A nanobody against a shark trypsin inhibitor

A tryptophan on a helix of the target offers a binder its broad aromatic face, with leucines and a tyrosine nearby along the same helix. Beside them lie a proline-containing loop and the edge of a strand. The target is a ClTI-1-like trypsin inhibitor from Galeoidea, possibly a single domain of it, and the binder is a nanobody. All structures and effects on binding here come from computation, not from experiment.

The target sequence is: MGTVRTAPNYSSDEEPDCDDFPDLPVCPMFTKRVCGTDGMTYINRCNLCLYNWLNSAKVKIRYNGFCTKTRGEDEFY

The starting nanobody is: EVQLVESGGGLVQPGGSLRLSCAASGFTFSDSAIAWFRQAPGKEREGVSGINIKSGSAYYADSVKGRFTISSDNAKNTVYLQMNSLRPEDTAVYYCARANIGISGGVIYVNFGYWGKGTLVTVSS

This is the structural model for those sequences.
Amino acid sequence: MGTVRTAPNYSSDEEPDCDDFPDLPVCPMFTKRVCGTDGMTYINRCNLCLYNWLNSAKVKIRYNGFCTKTRGEDEFY
Amino acid sequence: EVQLVESGGGLVQPGGSLRLSCAASGFTFSDSAIAWFRQAPGKEREGVSGINIKSGSAYYADSVKGRFTISSDNAKNTVYLQMNSLRPEDTAVYYCARANIGISGGVIYVNFGYWGKGTLVTVSS
């Protein structure tokens, strides 16, 4: 069985499209989690935008939902 | 204790200018991000502009781009909002607030947990 993991894939990584949030730095309160290219889970896309702004970071969206990689999963793969 | 004190509000005619100040204390100013918000009567609070003090990176709501400028004076622990070309729709109580990064259950979020009391800006002929 080959190693299956969510590798970084620049062609599938999405820009967070922060211009979609005209009320930044105010973010909506709803939960719609995204997994960032930094391996961290964000409560929603707007908060990832704020994180990037606060840290001068360029985290993109790898996929929707919780990051599936845990420390143990990385050790398997 | 964290304190944020807004000042500089007032009555101004359309097309006029005002400069708001947000004096900060009780936290490490240079490692902070401060944002301006506003709330008009009967409306929800909205973001106006924000500045990352360390990097100088700034955010502006589309409705104020080109008219408002955010800046900081780190020696005075103060953030400014220069408001030019004011319009009646800019009438609101303006607040400054400090951003925090939180983590809950491994999930990152940003909130604004410390707020000033606000300063009223009225743009009216």
């Amino acid at each position: 069985m080959g190693t299956v993991r969510t590798a970084p894939n620049y062609s599938s990584d999405e820009e967070p499209d922060c211009d979609d949030f005209p009320d930044l730095p105010v973010c909506p309160m709803f939960t719609k989690r995204v997994c960032g290219t930094d391996g961290m889970t964000y409560i929603n896309r707007c908060n990832l935008c704020l994180y990037n702004w606060l840290n001068s970071a360029k985290v993109k969206i790898r996929y929707n939902g919780f990051c599936t990689k845990t420390r143990g999963e990385d050790e398997f793969y | 204790e964290v304190q944020l004190v807004e000042s500089g509000g007032g009555l101004v005619q359309p097309g006029g200018s005002l400069r708001l100040s947000c004096a900060a204390s009780g936290f490490t100013f240079s490692d902070s991000a401060i944002a301006w918000f506003r709330q008009a009567p009967g409306k929800e609070r909205e973001g106006v502009s924000g500045i990352n003090i360390k990097s100088g990176s700034a955010y502006y709501a589309d409705s104020v781009k080109g008219r408002f400028t955010i800046s900081s004076d780190n020696a005075k622990n103060t953030v400014y909002l220069q408001m030019n070309s004011l319009r009646p729709e800019d009438t609101a109580v303006y607040y400054c607030a400090r951003a925090n990064i939180g983590i809950s259950g491994g999930v990152i979020y940003v909130n604004f947990g410390y707020w000033g009391k606000g300063t009223l800006v009225t743009v009216s002929s």

Residues are numbered sequentially along each chain, not by an antibody scheme. At the start, the nanobody's CDR1 and CDR2 loops meet the target's Trp53 and Leu54, while its framework touches the target's Pro25 and Val26. CDR3 runs along the target strand from Met40 to Ile43 and also reaches the helix. Each trial alters the reference, meaning the best design so far, and is judged against it. Substitutions are always in the binder.

The first trial changes Val110 to Ser in CDR3. The valine lies against the target's Leu50 and Leu54, and its backbone hydrogen-bonds to Asn47. Predicted binding is much weaker. Serine keeps the backbone bond and adds another bond to Asn47, but it loses Leu54, and the binder's Ser57 gives up its backbone bond to Trp53. A polar contact seems a poor exchange for nonpolar cover on these leucines.

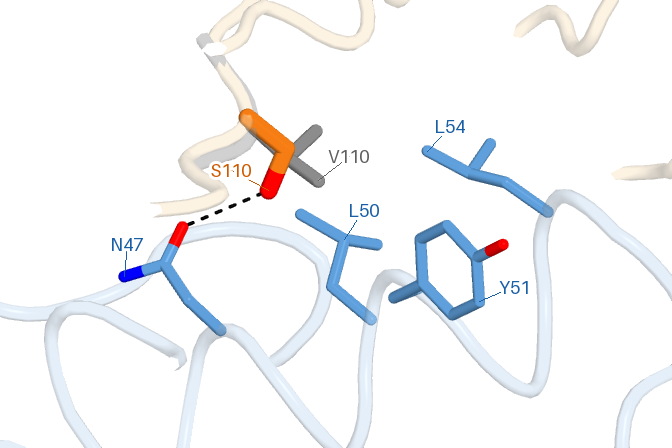
Val110 to Ser beside target Asn47, Leu50, Tyr51 and Leu54, with the old side chain gray, the new one orange and target residues blue. Each close-up shows one of several predicted models, with close polar atoms joined by dashes; the text follows the consensus of the predictions, so the two can differ.

Next comes Ile108 to Val. This CDR3 isoleucine touches the target's Met40, Tyr42 and Tyr51 and pairs its backbone with Thr41 and Ile43. Predicted binding is essentially unchanged, and the isoleucine stays. Valine makes all the same contacts, suggesting that the extra carbon of isoleucine contributes little.

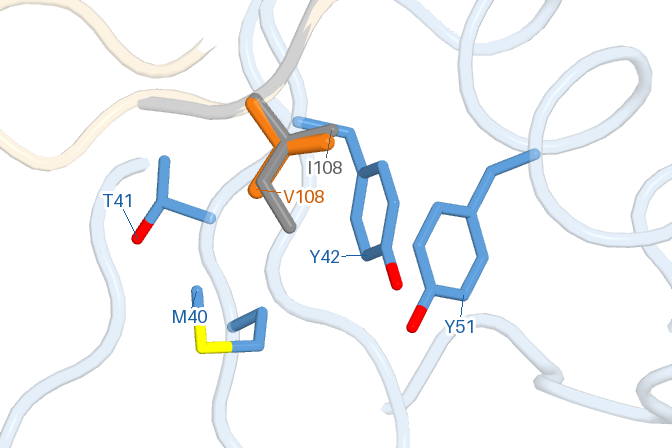
Ile108 to Val with target Met40, Thr41, Tyr42 and Tyr51.

One trial combines Ser57 to Trp in CDR2 with Gly105 to Gln in CDR3. The serine bonds to the target's Trp53 through its backbone, and the glycine only grazes Phe66. The pair outperforms the reference in silico, and both substitutions are carried forward. Trp57 retains the bond and lays its ring against Trp53, whereas Gln105 finds no lasting partner. Aromatic packing is the likelier source of the gain, though neither change is tested alone.

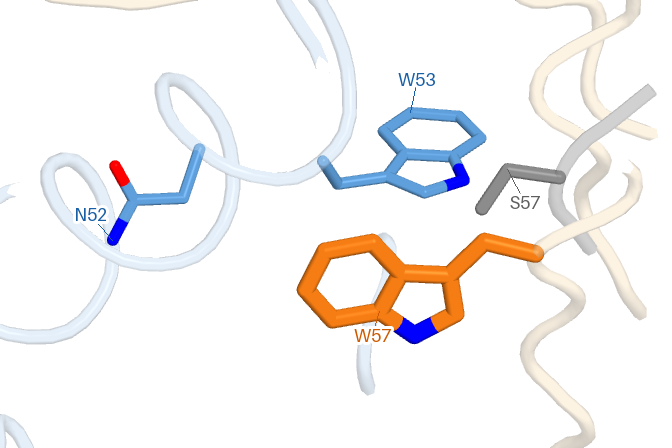
Ser57 to Trp with target Asn52 and Trp53.

Ser55 to Arg replaces a CDR2 residue that just brushes the target's Ser56. The variant underperforms badly in silico. Both Arg55 and the binder's Trp57 now rest on Ser56, so added contact does not explain the result. A long, charged side chain may be costly here without an acidic partner.

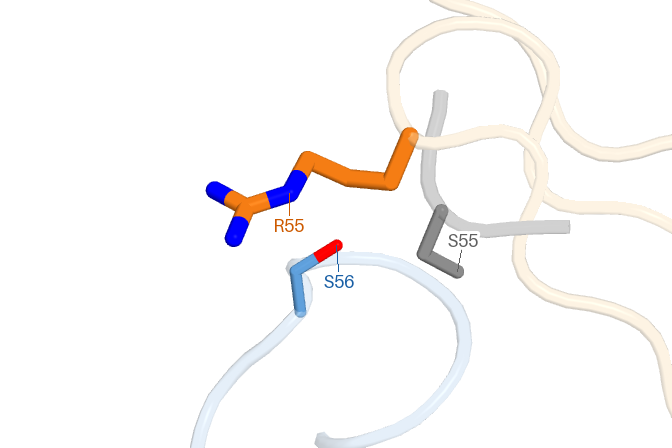
Ser55 to Arg with target Ser56.

Ser55 to Asn is then tried with Val110 to His. In the reference, the serine is at the fringe of the target's Ser56, while the valine bonds to Asn47 and touches Leu50 and Tyr51. Predicted binding is far weaker. No reliable docking arrangement emerges, so new contacts cannot be described. A polar ring may fit poorly against the nonpolar helix face, but either substitution could be responsible.

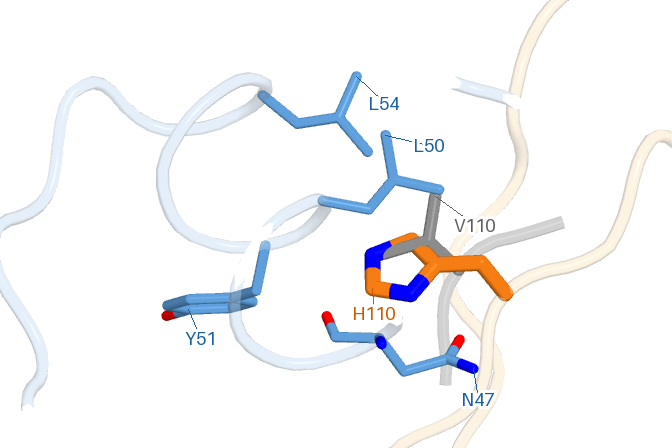
Val110 to His with target Asn47, Leu50, Tyr51 and Leu54.

Another trial pairs Ser32 to Asp in CDR1 with Ser55 to Tyr. These serines make only glancing contact with the target's Leu54 and Ser56, respectively. In silico, the design underperforms by a wide margin. Asp32 has no stable contact, and Tyr55 leans on Ser56. The binder's Asn52 stops packing against Trp53, and its Val110 trades Tyr51 for Leu54. Bulk at position 55 may disturb the fit, although the new charge could also matter.

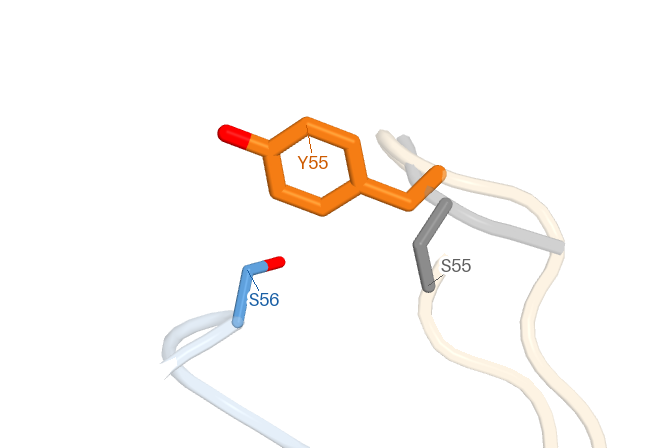
Ser55 to Tyr with target Ser56.

Ala33 to Tyr enlarges a CDR1 side chain that sits against the target's Trp53 and Leu54. The result is much weaker predicted binding. Tyrosine keeps Leu54 and hydrogen-bonds to the target's Asn55, but the nanobody shifts, and its residues 33, 52 and 57 all lose contact with Trp53. Alanine's small size probably lets the neighboring loop close around that tryptophan.

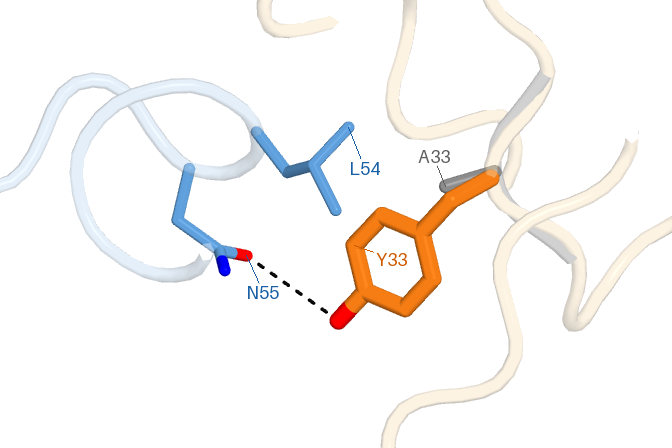
Ala33 to Tyr with target Leu54 and Asn55, the earlier binder superimposed on the new pose.

Two CDR2 substitutions follow together, Asn52 to Glu and Tyr59 to Arg. The binder's asparagine touches the target's Trp53 and hydrogen-bonds to Ser56 and to the backbone of Trp53 and Leu54. The tyrosine covers Leu24 and Trp53. This design underperforms heavily in silico. Glu52 merely rests on Leu54. Arg59 keeps Trp53, bonds to the Cys18 backbone and forms a salt bridge with Asp19, while the binder's Val110 loses Tyr51. A charged glutamate cannot donate hydrogen bonds as asparagine does, which may outweigh the salt bridge, but the two effects are not separated.

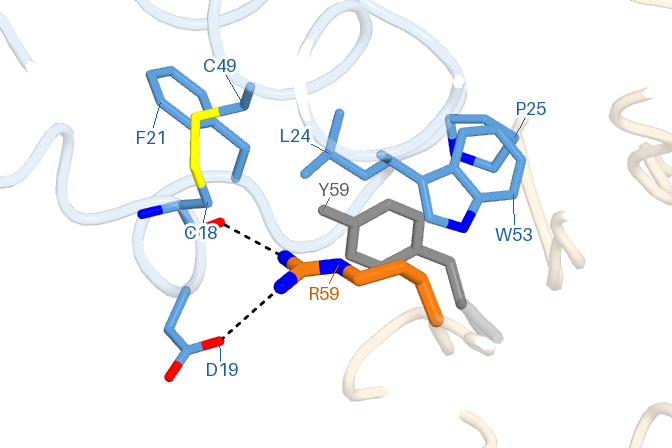
Tyr59 to Arg with target Cys18, Asp19, Leu24, Pro25 and Trp53.

Ile101 to Pro alters a CDR3 residue lying against the target's Tyr51 and Leu54. Predicted binding stays about level, and the reference is retained. Proline touches only Leu54, so the full reach of isoleucine appears dispensable.

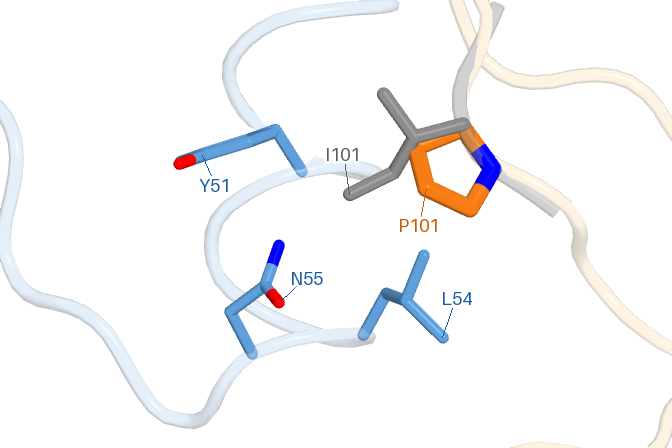
Ile101 to Pro with target Tyr51, Leu54 and Asn55.

Trp57 to Ser is tested alongside Val110 to Ile. The tryptophan bonds to and packs against the target's Trp53, and the valine engages Asn47, Leu50 and Tyr51. Together they leave predicted binding far weaker. Ile110 preserves the valine's contacts and adds Leu54, but Ser57 scarcely reaches Trp53 or Ser56, and the binder's Asn52 no longer packs against Trp53. This fits a useful role for Trp57, without excluding a cost from the isoleucine.

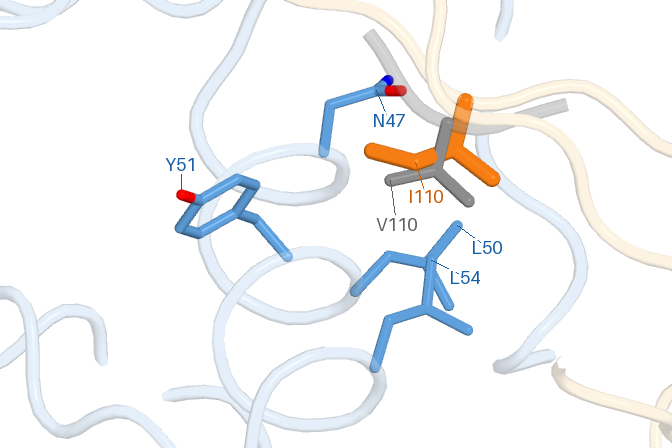
Val110 to Ile with target Asn47, Leu50, Tyr51 and Leu54.

Ile101 to Val shortens the side chain that touches the target's Tyr51 and Leu54. It outperforms the reference in silico and is adopted. Valine contacts Tyr51 alone, so the contacts offer no clear explanation. A compact side chain that still reaches Tyr51, as proline does not, may sit more comfortably.

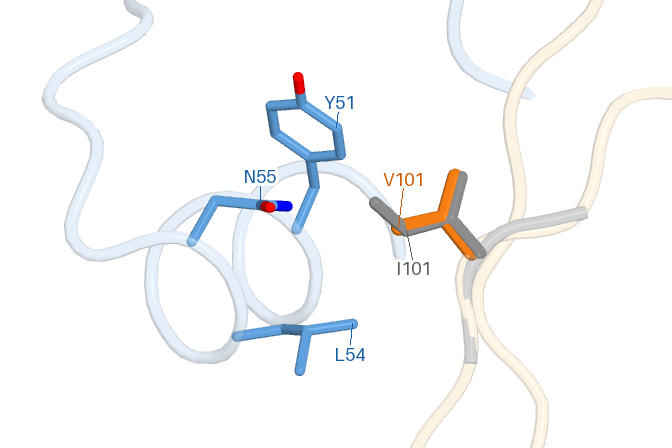
Ile101 to Val with target Tyr51, Leu54 and Asn55.

Ala35 to Tyr, in CDR1, comes with Val110 to Met. The alanine touches the target's Pro25, and the valine meets Asn47, Leu50 and Tyr51. Predicted binding becomes much weaker. The complex has no dependable predicted arrangement. Both replacements are larger and could crowd the interface, but the loss cannot be assigned to either one.

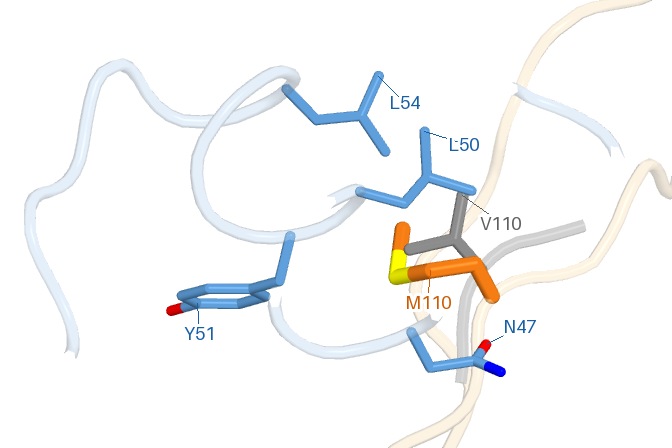
Val110 to Met with target Asn47, Leu50, Tyr51 and Leu54.

Asn52 to His changes the binder residue that hydrogen-bonds to the target's Ser56 and to the backbone of Trp53 and Leu54. The design underperforms sharply in silico. Histidine bonds to and touches Leu54 but misses the other partners. The binder's Trp57 also loses its bond to Trp53, and Phe112 loses its contact with that residue. As with glutamate, the replacement seems unable to reproduce the way a small amide fits the end of the helix.

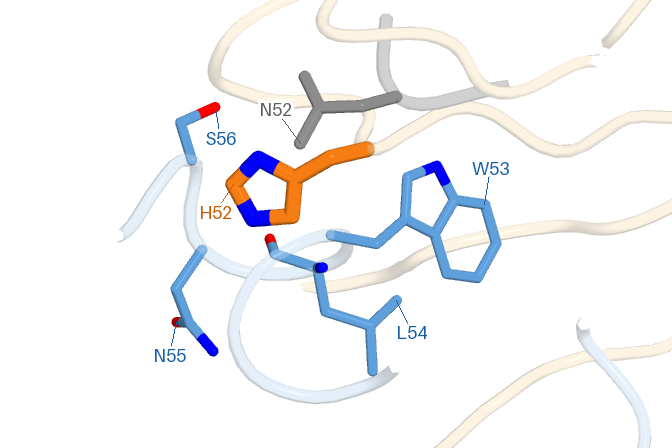
Binder Asn52 to His with target Trp53, Leu54, Asn55 and Ser56.

Tyr59 to Gly removes the ring that covers the target's Leu24 and Trp53. Binding is predicted to be far weaker. Glycine hardly touches Trp53, and the binder's Phe112 loses contact with it too. The change probably leaves a gap beside the tryptophan, and glycine may also loosen the binder's backbone.

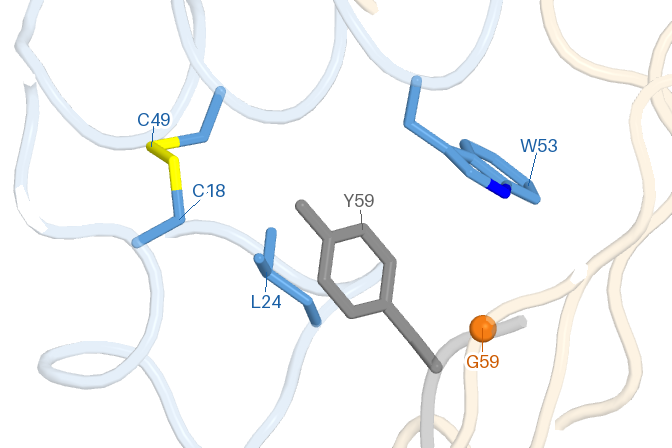
Tyr59 to Gly with target Cys18, Leu24, Cys49 and Trp53.

Ile108 to Leu moves the branch point of the side chain touching the target's Met40, Tyr42 and Tyr51, where the backbone pairs with Thr41 and Ile43. This variant underperforms in silico. Its contact partners are unchanged and do not account for the loss. Isoleucine and valine both branch next to the backbone, which favors an extended strand and may explain why they fare better than leucine.

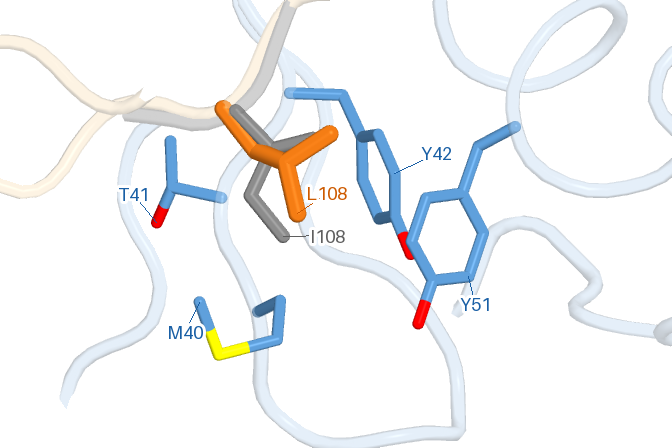
Ile108 to Leu with target Met40, Thr41, Tyr42 and Tyr51.

Phe112 to Leu replaces a CDR3 ring that spans the target's Pro25 and Trp53. Predicted binding turns out much weaker. Leucine only skims Pro25 and misses Trp53. The binder's Phe37 gains contact with Pro25, but its Glu46 comes close to the target's Asp23, another negative charge. The broad ring is probably needed to bridge the loop and the helix.

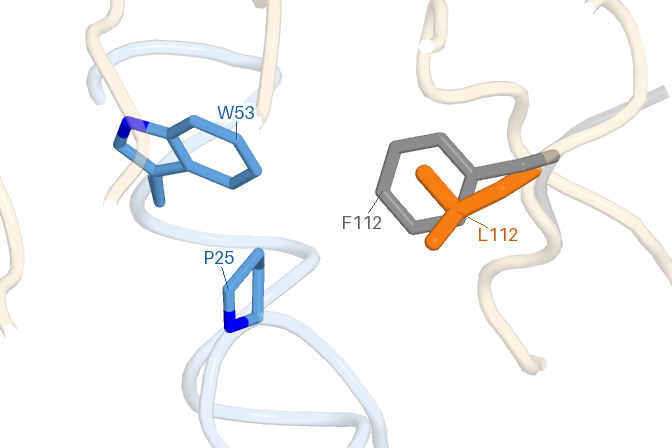
Phe112 to Leu with target Pro25 and Trp53.

Val107 to Tyr concerns a CDR3 residue nestled among the target's Thr41, Tyr42, Ile43 and Phe66. In silico it underperforms severely. Tyrosine touches and hydrogen-bonds to Arg33 and keeps Ile43, but leaves the other partners. The ring seems too large for the niche that valine fills.

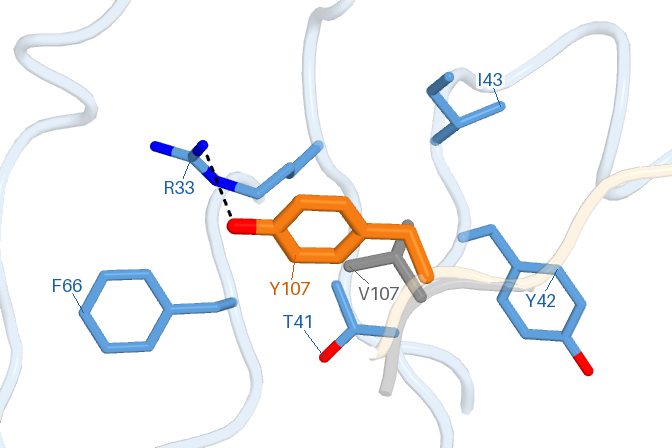
Val107 to Tyr with target Arg33, Thr41, Tyr42, Ile43 and Phe66.

Tyr59 to Ile again replaces the ring lying on the target's Leu24 and Trp53. Predicted binding is stronger, and this design becomes the reference. Isoleucine keeps Trp53 and exchanges Leu24 for Pro25. Elsewhere, the binder's Phe37 meets Pro25, its Ala61 meets Asp23, and its Ser55 hydrogen-bonds to Ser56. A compact hydrophobic group may let the target's loop come closer while still filling the space that glycine leaves empty.

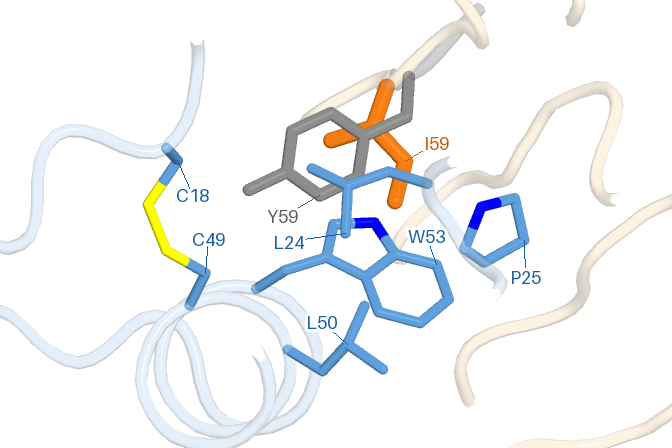
Tyr59 to Ile with target Cys18, Leu24, Pro25, Cys49, Leu50 and Trp53.

The best design overall carries Trp57, Ile59, Val101 and Gln105. It far outperforms the starting nanobody in silico, and its interface is predicted with confidence. In this complex, the binder's Ala61 and Asp62 also form backbone bonds with the target's Leu24 and Pro22, respectively.

Its sequence is: EVQLVESGGGLVQPGGSLRLSCAASGFTFSDSAIAWFRQAPGKEREGVSGINIKSGWAIYADSVKGRFTISSDNAKNTVYLQMNSLRPEDTAVYYCARANVGISQGVIYVNFGYWGKGTLVTVSS

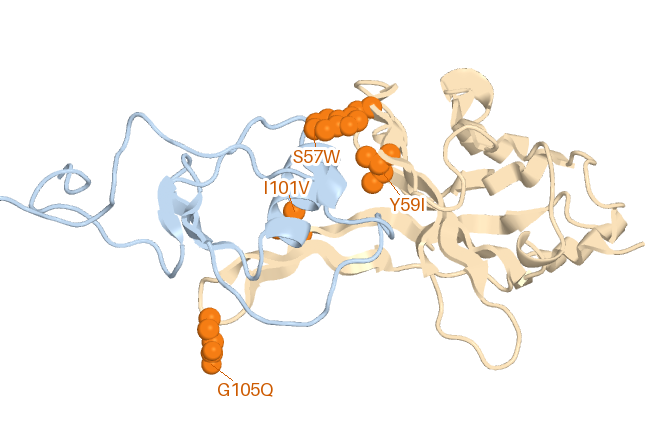
The final complex, with the target pale blue, the binder pale orange and side chains that differ from the start as orange spheres.

The predictions favor a binder that surrounds the target's Trp53 and the nearby Pro25 with well-fitted nonpolar groups: phenylalanine at 112, isoleucine at 59, a small alanine at 33 and probably tryptophan at 57. At the end of the target helix, they favor asparagine at binder position 52 for its hydrogen bonds and a small serine at 55. In CDR3, they favor compact, branched hydrophobic residues, with valine at 101 and 110 against the helix, valine at 107 against the strand, and isoleucine or valine at 108 where the backbones pair.

The same predictions argue against bulky side chains at 33, 55 and 107, and against stripping nonpolar cover from 59, 110 or 112. A new hydrogen bond or salt bridge does not rescue predicted binding in any of these designs where existing packing is lost.